The starting design is a 78-residue helical minibinder aimed at a Peptidase S24-like protein from Halobacteria. At the outset, the model cannot place it on the target with any confidence.

Target sequence: MTRPSPAAALNGVQVGNICDKGNHRIRTGDIAVVYATYYDADGWVVRRVMCDCGSRTIGLPTDGADEVIVEAVWWAGRLVGVKTVDRSRP

Starting binder: SMLRRVLRILGGVSVETIVRIMSEFYGVDPDEVVAQFRRRGSSDREFRRKIRAVVRYLARSSPRKLRRLYRIARRLAQ

Structure prediction before any mutation:
Amino acid sequence: MTRPSPAAALNGVQVGNICDKGNHRIRTGDIAVVYATYYDADGWVVRRVMCDCGSRTIGLPTDGADEVIVEAVWWAGRLVGVKTVDRSRP
Amino acid sequence: SMLRRVLRILGGVSVETIVRIMSEFYGVDPDEVVAQFRRRGSSDREFRRKIRAVVRYLARSSPRKLRRLYRIARRLAQ
Repeated sequence: MTRPSPAAALNGVQVGNICDKGNHRIRTGDIAVVYATYYDADGWVVRRVMCDCGSRTIGLPTDGADEVIVEAVWWAGRLVGVKTVDRSRP
Repeated sequence: SMLRRVLRILGGVSVETIVRIMSEFYGVDPDEVVAQFRRRGSSDREFRRKIRAVVRYLARSSPRKLRRLYRIARRLAQ
């Protein structure tokens, strides 16, 4: 089976409104930076949601995982306009 | 330019109309967003600044999506 692209899977997903890096409230219209992983058992799963302060680069890649950083607009609790900006596997 | 046209429309309508325009553009239920926005919104001036930044980002990254936003904005601004 072909796994969905990170952008397709994460577009429209509900996320929290507190930045995981600085504890700032994320509001409608803010840029969100999201770290997510793919495992066969779980699919794409959001691991961290950050405001515009978030790093756009995966630090130390986790072996065996497909990892992504996406930029999106946080719109009423949903990720919209999702764009992949880094990925551990092509 | 298309960017100036979009910004002029958004500057001429209420913040709630901006929320409706952007919600339709993103495919999110506008009534749901307006309700949330009323409870937790920043100042109108700060929100308008954020929206202009989003529109400018869109203009740089996807002219086709900017044109779609323009069409929605024109329709809903009436």

The structures and binding effects described here may be plausible, but all are computed rather than measured. Each design alters the running best, initially the starting binder, and is compared with it. Changes are always to the binder.

## Design 1

Problem: What does Lys50→Tyr/Ile51→Tyr/Tyr57→Glu, all in helix 4, do to binding?

Solution: The combination is expected to reduce affinity. Neither version has a reliable pose, so contacts cannot explain the loss, and no single change can be blamed.

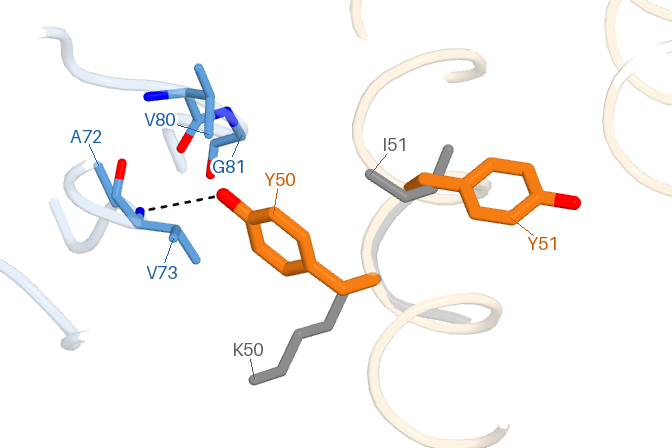
Lys50→Tyr/Ile51→Tyr, with the old binder laid onto the new pose, old side chains in gray, new ones in orange, and target Ala72, Val73, Val80 and Gly81 in blue. Each close-up shows one of several predicted models, with close polar atoms joined by dashes; only those that persist from model to model count as bonds in the text.

## Design 2

Problem: How does Glu32→Asn, in helix 3, fare?

Solution: By the model, this design is less likely to bind. It removes a negative charge, but the binder's placement stays uncertain and offers no structural explanation. The start remains the running best.

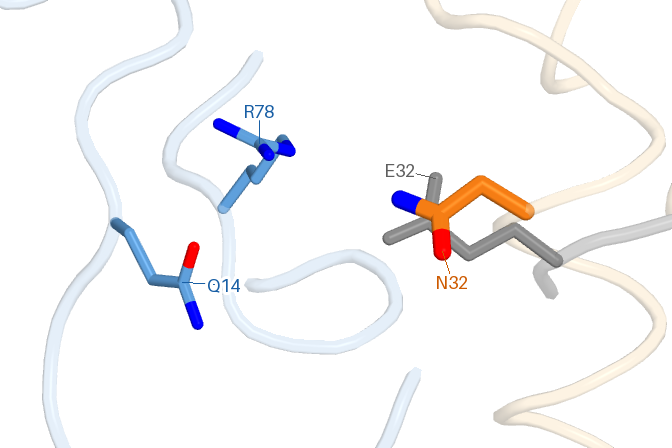
Glu32→Asn, shown with target Gln14 and Arg78.

## Design 3

Problem: What follows from Tyr26→Met in helix 2?

Solution: The change is expected to enhance affinity and is carried forward. The binder now takes a well-defined pose, with Met26 against target Val73, Trp75 and Val80. These strand residues form a hydrophobic patch, which plausibly suits methionine better than it suits tyrosine's polar hydroxyl.

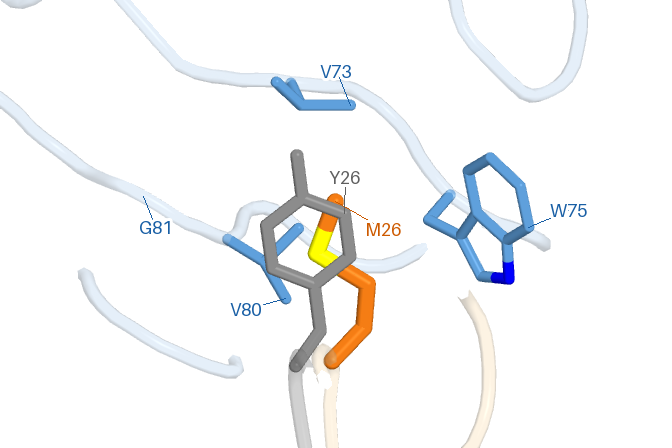
Tyr26→Met, shown with target Val73, Trp75 and Val80.

## Design 4

Problem: At the same position, what does Met26→Phe do?

Solution: This design is far more likely to bind, by the model, and becomes the running best. Phe26 meets the same target residues, Val73, Trp75 and Val80, while binder Gln36 gains contact with target Ala76. A rigid ring probably fills the patch better than flexible methionine. Since phenylalanine is tyrosine without the hydroxyl, that group looks like the original liability.

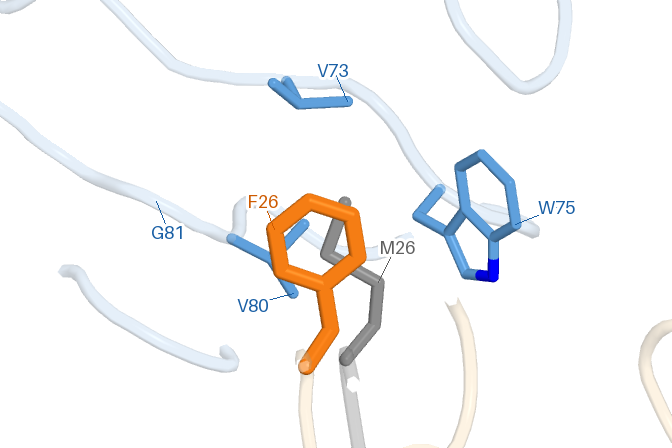
Met26→Phe, shown with target Val73, Trp75 and Val80.

## Design 5

Problem: What is the effect of Tyr57→Leu in helix 4?

Solution: It is expected to reduce affinity, so Tyr57 stays. The tyrosine lies against target Ile31, Glu71, Val73 and Lys83, and hydrogen-bonds to the target backbone at Glu71 and Gly81. Leucine, shorter and without a polar tip, makes no lasting contact. Binder Val54 also loses target Gly29, and a new salt bridge from binder Glu32 to target Arg78 apparently cannot compensate.

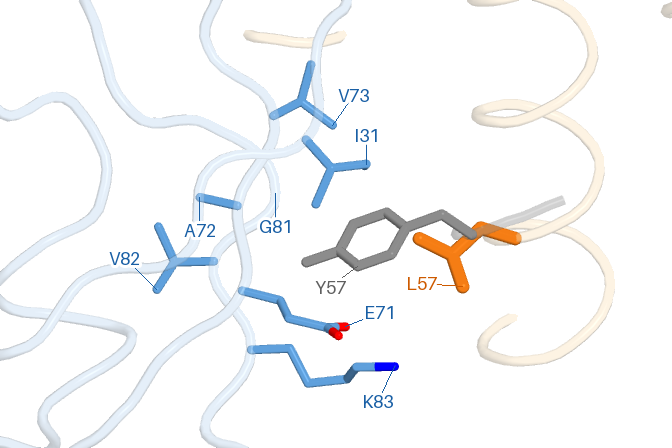
Tyr57→Leu, shown with target Ile31, Glu71, Val73, Gly81 and Lys83.

## Design 6

Problem: How does Ser42→Thr, in a loop, compare?

Solution: Expected affinity is about the same, and the running best stands. Serine has no steady contact with the target, and threonine, a methyl group larger, only grazes target Arg27.

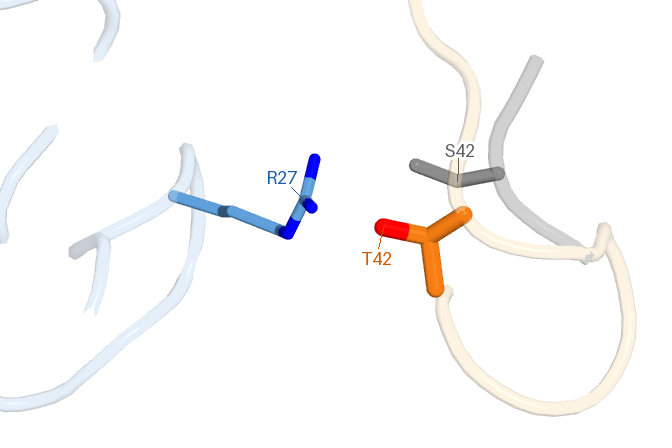
Ser42→Thr, shown with target Arg27.

## Design 7

Problem: What happens with Ser23→Val/Phe26→Trp/Ser61→Trp, in helices 2 and 4?

Solution: The model finds this design far less likely to bind. Previously, Ser23 hydrogen-bonds to target Trp75, Phe26 occupies the hydrophobic patch, and Ser61 brushes target Lys83. Now there is no dependable pose. Valine's side chain cannot make that hydrogen bond, and tryptophan may crowd the patch, but the effects cannot be separated.

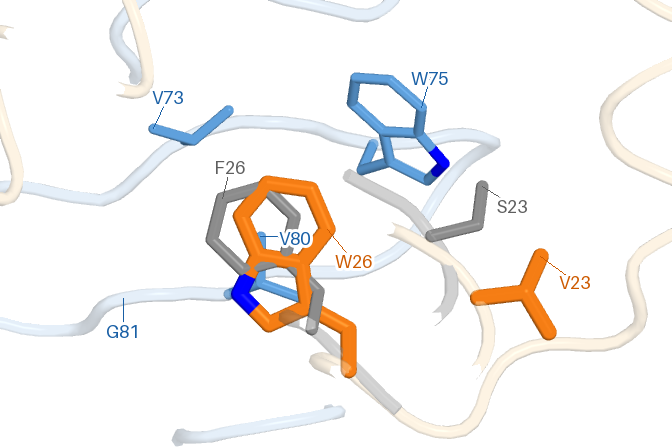
Ser23→Val/Phe26→Trp, shown with target Val73, Trp75 and Val80.

## Design 8

Problem: What does Val54→Leu do in helix 4?

Solution: The larger side chain is expected to reduce affinity. Valine touches target Gly29 and Val73, whereas leucine keeps only Val73. Nearby, binder Tyr57 loses its packing against target Glu71 and Val73, and its hydrogen bond moves from Glu71's backbone to the side chain. The added bulk seems to nudge an important neighbour out of place.

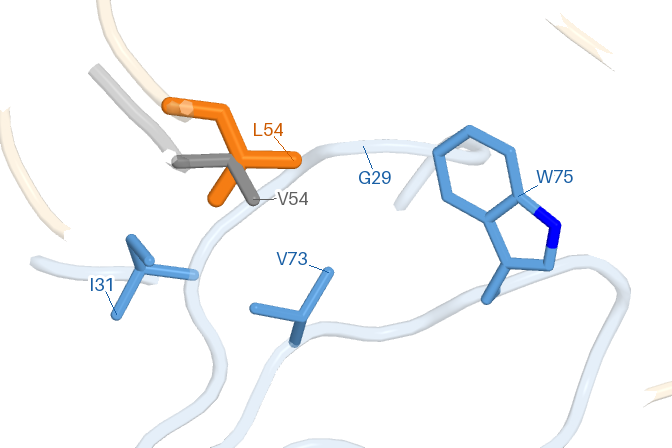
Val54→Leu, shown with target Gly29, Ile31, Val73 and Trp75.

## Design 9

Problem: Further along helix 4, how does Ser61→Glu fare?

Solution: Binding becomes less likely, by the model. Serine skims target Lys83; glutamate skims target Gly81, Val82 and Lys83 without forming a salt bridge. Binder Gln36 gains a hydrogen bond to target Thr28, so the contacts leave the loss unexplained.

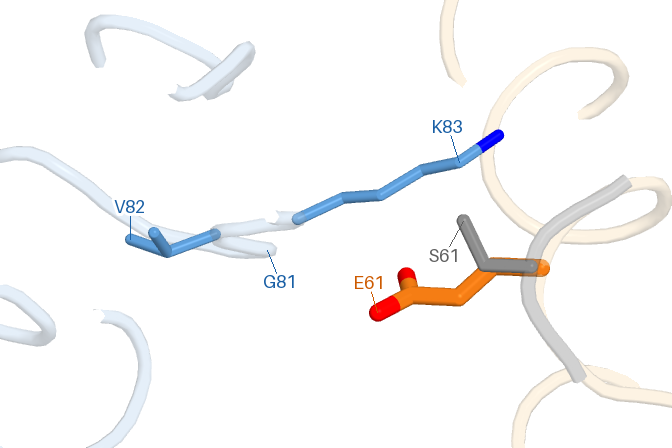
Ser61→Glu, shown with target Gly81, Val82 and Lys83.

## Design 10

Problem: What comes of Val33→Ala in helix 3?

Solution: The design is about as likely to bind, by the model, and the running best is unchanged. Valine rests on target Trp75 and Ala76, which alanine scarcely reaches. Either that packing matters little, or a new hydrogen bond from binder Gln36 to target Thr28 offsets its loss.

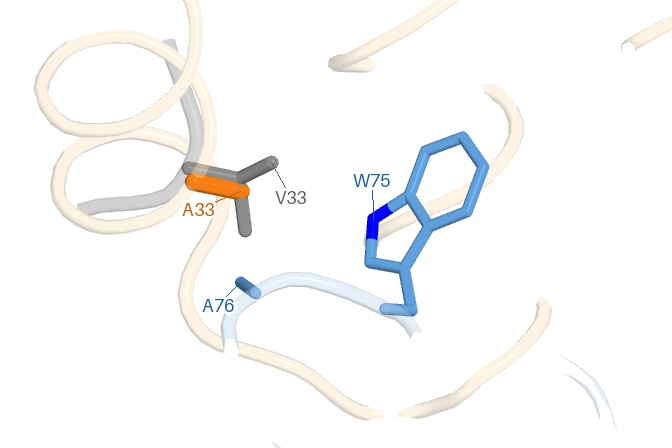
Val33→Ala, shown with target Trp75 and Ala76.

## Design 11

Problem: How does Phe26→Arg, in helix 2, affect binding?

Solution: It is expected to reduce affinity sharply. Phenylalanine's fit against target Val73, Trp75 and Val80 gives way to an uncertain pose. Burying a charge on this nonpolar surface is probably too costly, and Phe26 stays.

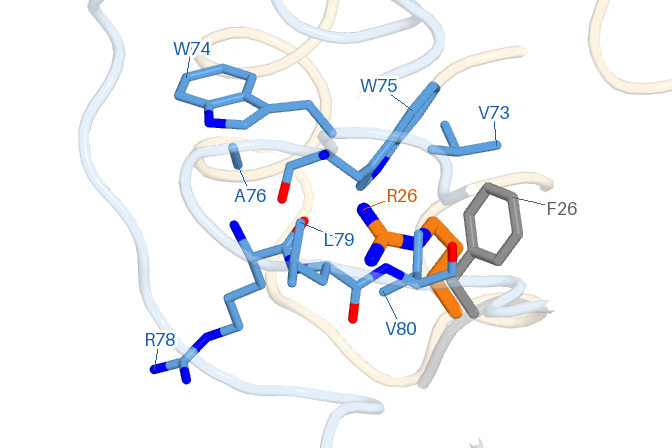
Phe26→Arg, with the variant laid onto the earlier design's pose, shown with target Val73, Trp75 and Val80.

## Design 12

Problem: What is the result of Glu32→Ala/Arg40→Asp/Tyr57→Arg, in helices 3 and 4?

Solution: Affinity is expected to stay much the same, and the set is not adopted. Position 32 has no steady target contact either way. Arg40 has none either, but Asp40 lies against target Arg27, bonds to it through the binder's backbone, and hydrogen-bonds to the backbone and side chain of target Thr28. Arg57 trades tyrosine's contacts for a salt bridge with target Glu71, close to the like charge of target Lys83, and binder Val54 loses target Gly29. Gains and losses may cancel.

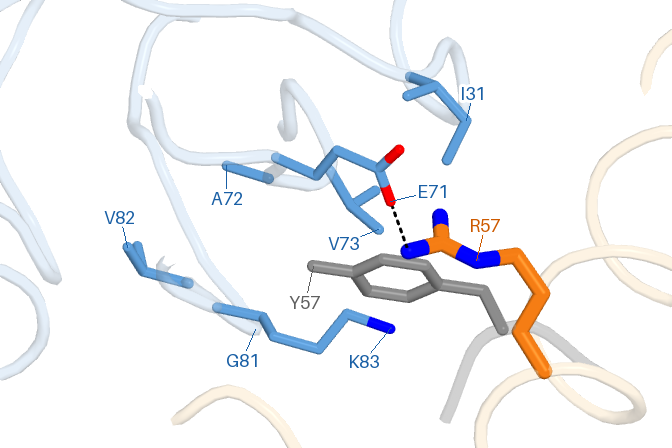
Tyr57→Arg, shown with target Ile31, Glu71, Val73 and Lys83.

## Design 13

Problem: What does Val33→Ala/Arg40→Asp/Ser42→Thr do, in helix 3 and the following loop?

Solution: Together these are expected to enhance affinity, and all three enter the running best. Asp40 again engages target Arg27 and Thr28. Ala33 only brushes target Trp75 and Ala76, as Thr42 does target Arg27. Elsewhere, binder Gln36 gains packing against target Trp74, and binder Phe47 against target Thr28. Because the other two changes are neutral alone, Asp40 is the likeliest contributor, though it is not tested by itself.

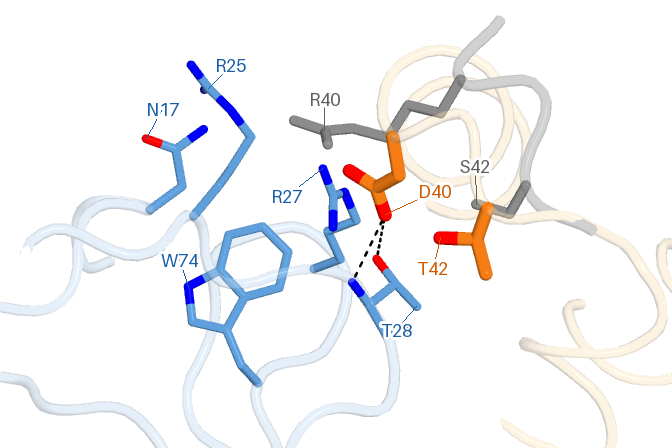
Arg40→Asp/Ser42→Thr, shown with target Arg27, Thr28 and Trp74.

## Design 14

Problem: How does Gly11→Ala/Asp40→Glu/Tyr57→Arg, in helices 1, 3 and 4, compare?

Solution: By the model, binding is about equally likely, so the running best holds. Position 11 makes no lasting contact. Glu40 touches target Arg27 and keeps the hydrogen bonds to target Thr28, but loses the backbone bond to Arg27. Arg57 gives up tyrosine's packing, yet forms a salt bridge with target Glu71 and bonds to the backbone of target Gly81.

Binder Lys50 replaces Val54 against target Gly29, binder Gln36 leaves target Trp74, and binder Arg60 no longer sits near the like charge of target Lys83. Arginine's reach and polar tip may let it stand in for tyrosine where leucine cannot.

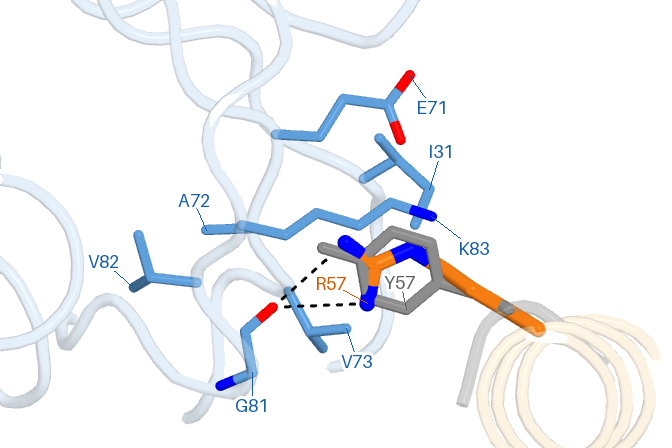
Tyr57→Arg, shown with target Glu71, Gly81 and Lys83.

## Design 15

Problem: What follows from Ser23→Ile/Gln36→Phe/Asp40→Trp, in helices 2 and 3?

Solution: A large reduction in affinity is expected. The model can no longer place the binder reliably. Bulky hydrophobic residues replace Ser23, which bonds to target Trp75, Gln36, which touches target Trp74 and Ala76, and Asp40, which holds target Arg27 and Thr28. Lost hydrogen bonds and crowding are both plausible causes.

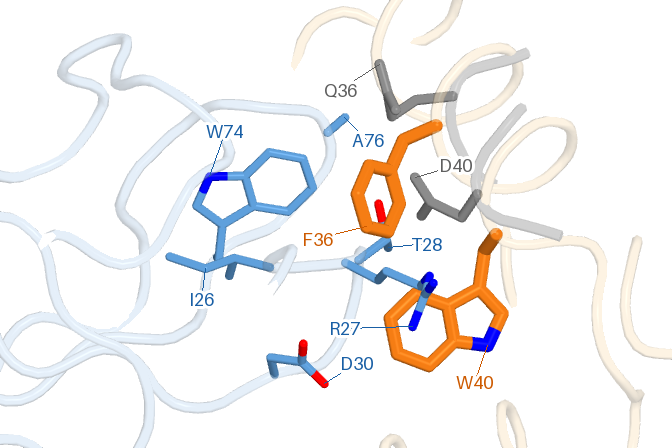
Gln36→Phe/Asp40→Trp, with the variant laid onto the earlier design's pose, shown with target Arg27, Thr28, Trp74 and Ala76.

## Design 16

Problem: What happens with Ser23→Val/Phe37→Leu/Phe47→Trp, in helices 2, 3 and 4?

Solution: This design is far less likely to bind, by the model. Val23 loses serine's hydrogen bond to target Trp75. Leu37 meets target Thr28 more fully than Phe37 does, and Trp47 keeps Phe47's contacts with target Thr28 and Trp75. However, binder Asp40 loses its hydrogen bonds to target Arg27 and Thr28. New contacts, from binder Ala33 to target Trp75 and from binder Lys50 to the backbone of target Thr28, seem too little in return. No one change can be singled out.

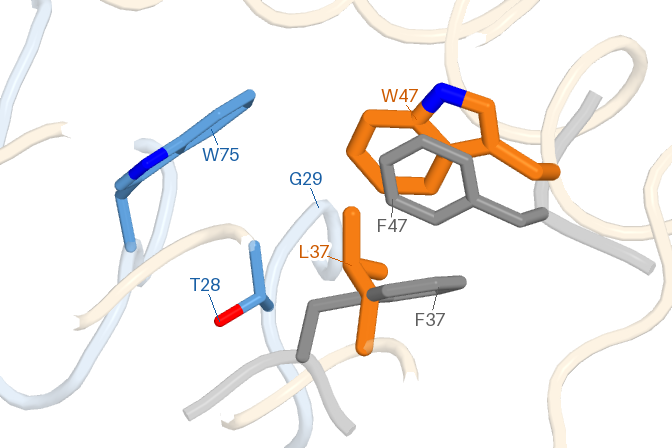
Phe37→Leu/Phe47→Trp, shown with target Thr28, Gly29 and Trp75.

## What the predictions favor

The overall best is design 13, which differs from the start by Tyr26→Phe/Val33→Ala/Arg40→Asp/Ser42→Thr and is far more likely to bind, by the model.

Final binder: SMLRRVLRILGGVSVETIVRIMSEFFGVDPDEAVAQFRRDGTSDREFRRKIRAVVRYLARSSPRKLRRLYRIARRLAQ

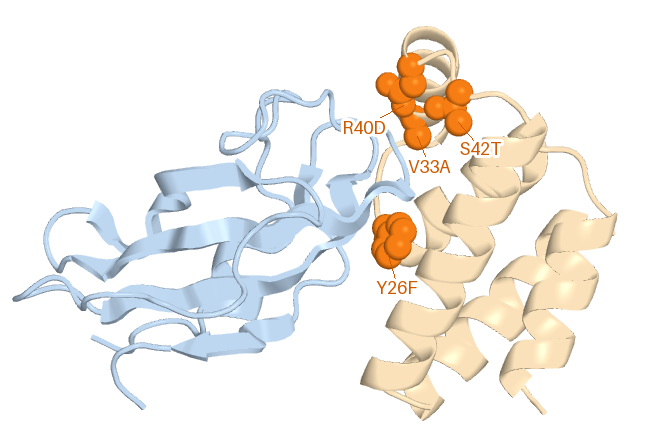
The final complex, with the target in pale blue, the binder in pale orange, and side chains that differ from the start as orange spheres.

The predictions favor a hydrophobic centre over target Val73, Trp75 and Val80. At binder position 26, phenylalanine does best and methionine also improves on tyrosine. Binder Met22, Val28, Phe47 and Ile51 pack around target Trp75, with a compact Val54 against target Gly29 and Val73.

Around that centre, they favor polar contacts. An acidic residue at binder position 40 suits the target's Arg27–Thr28 loop. Position 57 calls for a long side chain with a polar tip, tyrosine or possibly arginine, to reach target Glu71 and Gly81. Binder Ser23 bonds to target Trp75 and looks worth keeping, although it is only ever replaced alongside other changes. Binder Lys50 adds a salt bridge with target Asp30.

On the binder, the predictions argue against arginine or tyrosine at 26, leucine at 54 or 57, glutamate at 61, and swapping several polar interface residues for bulky hydrophobic ones at once.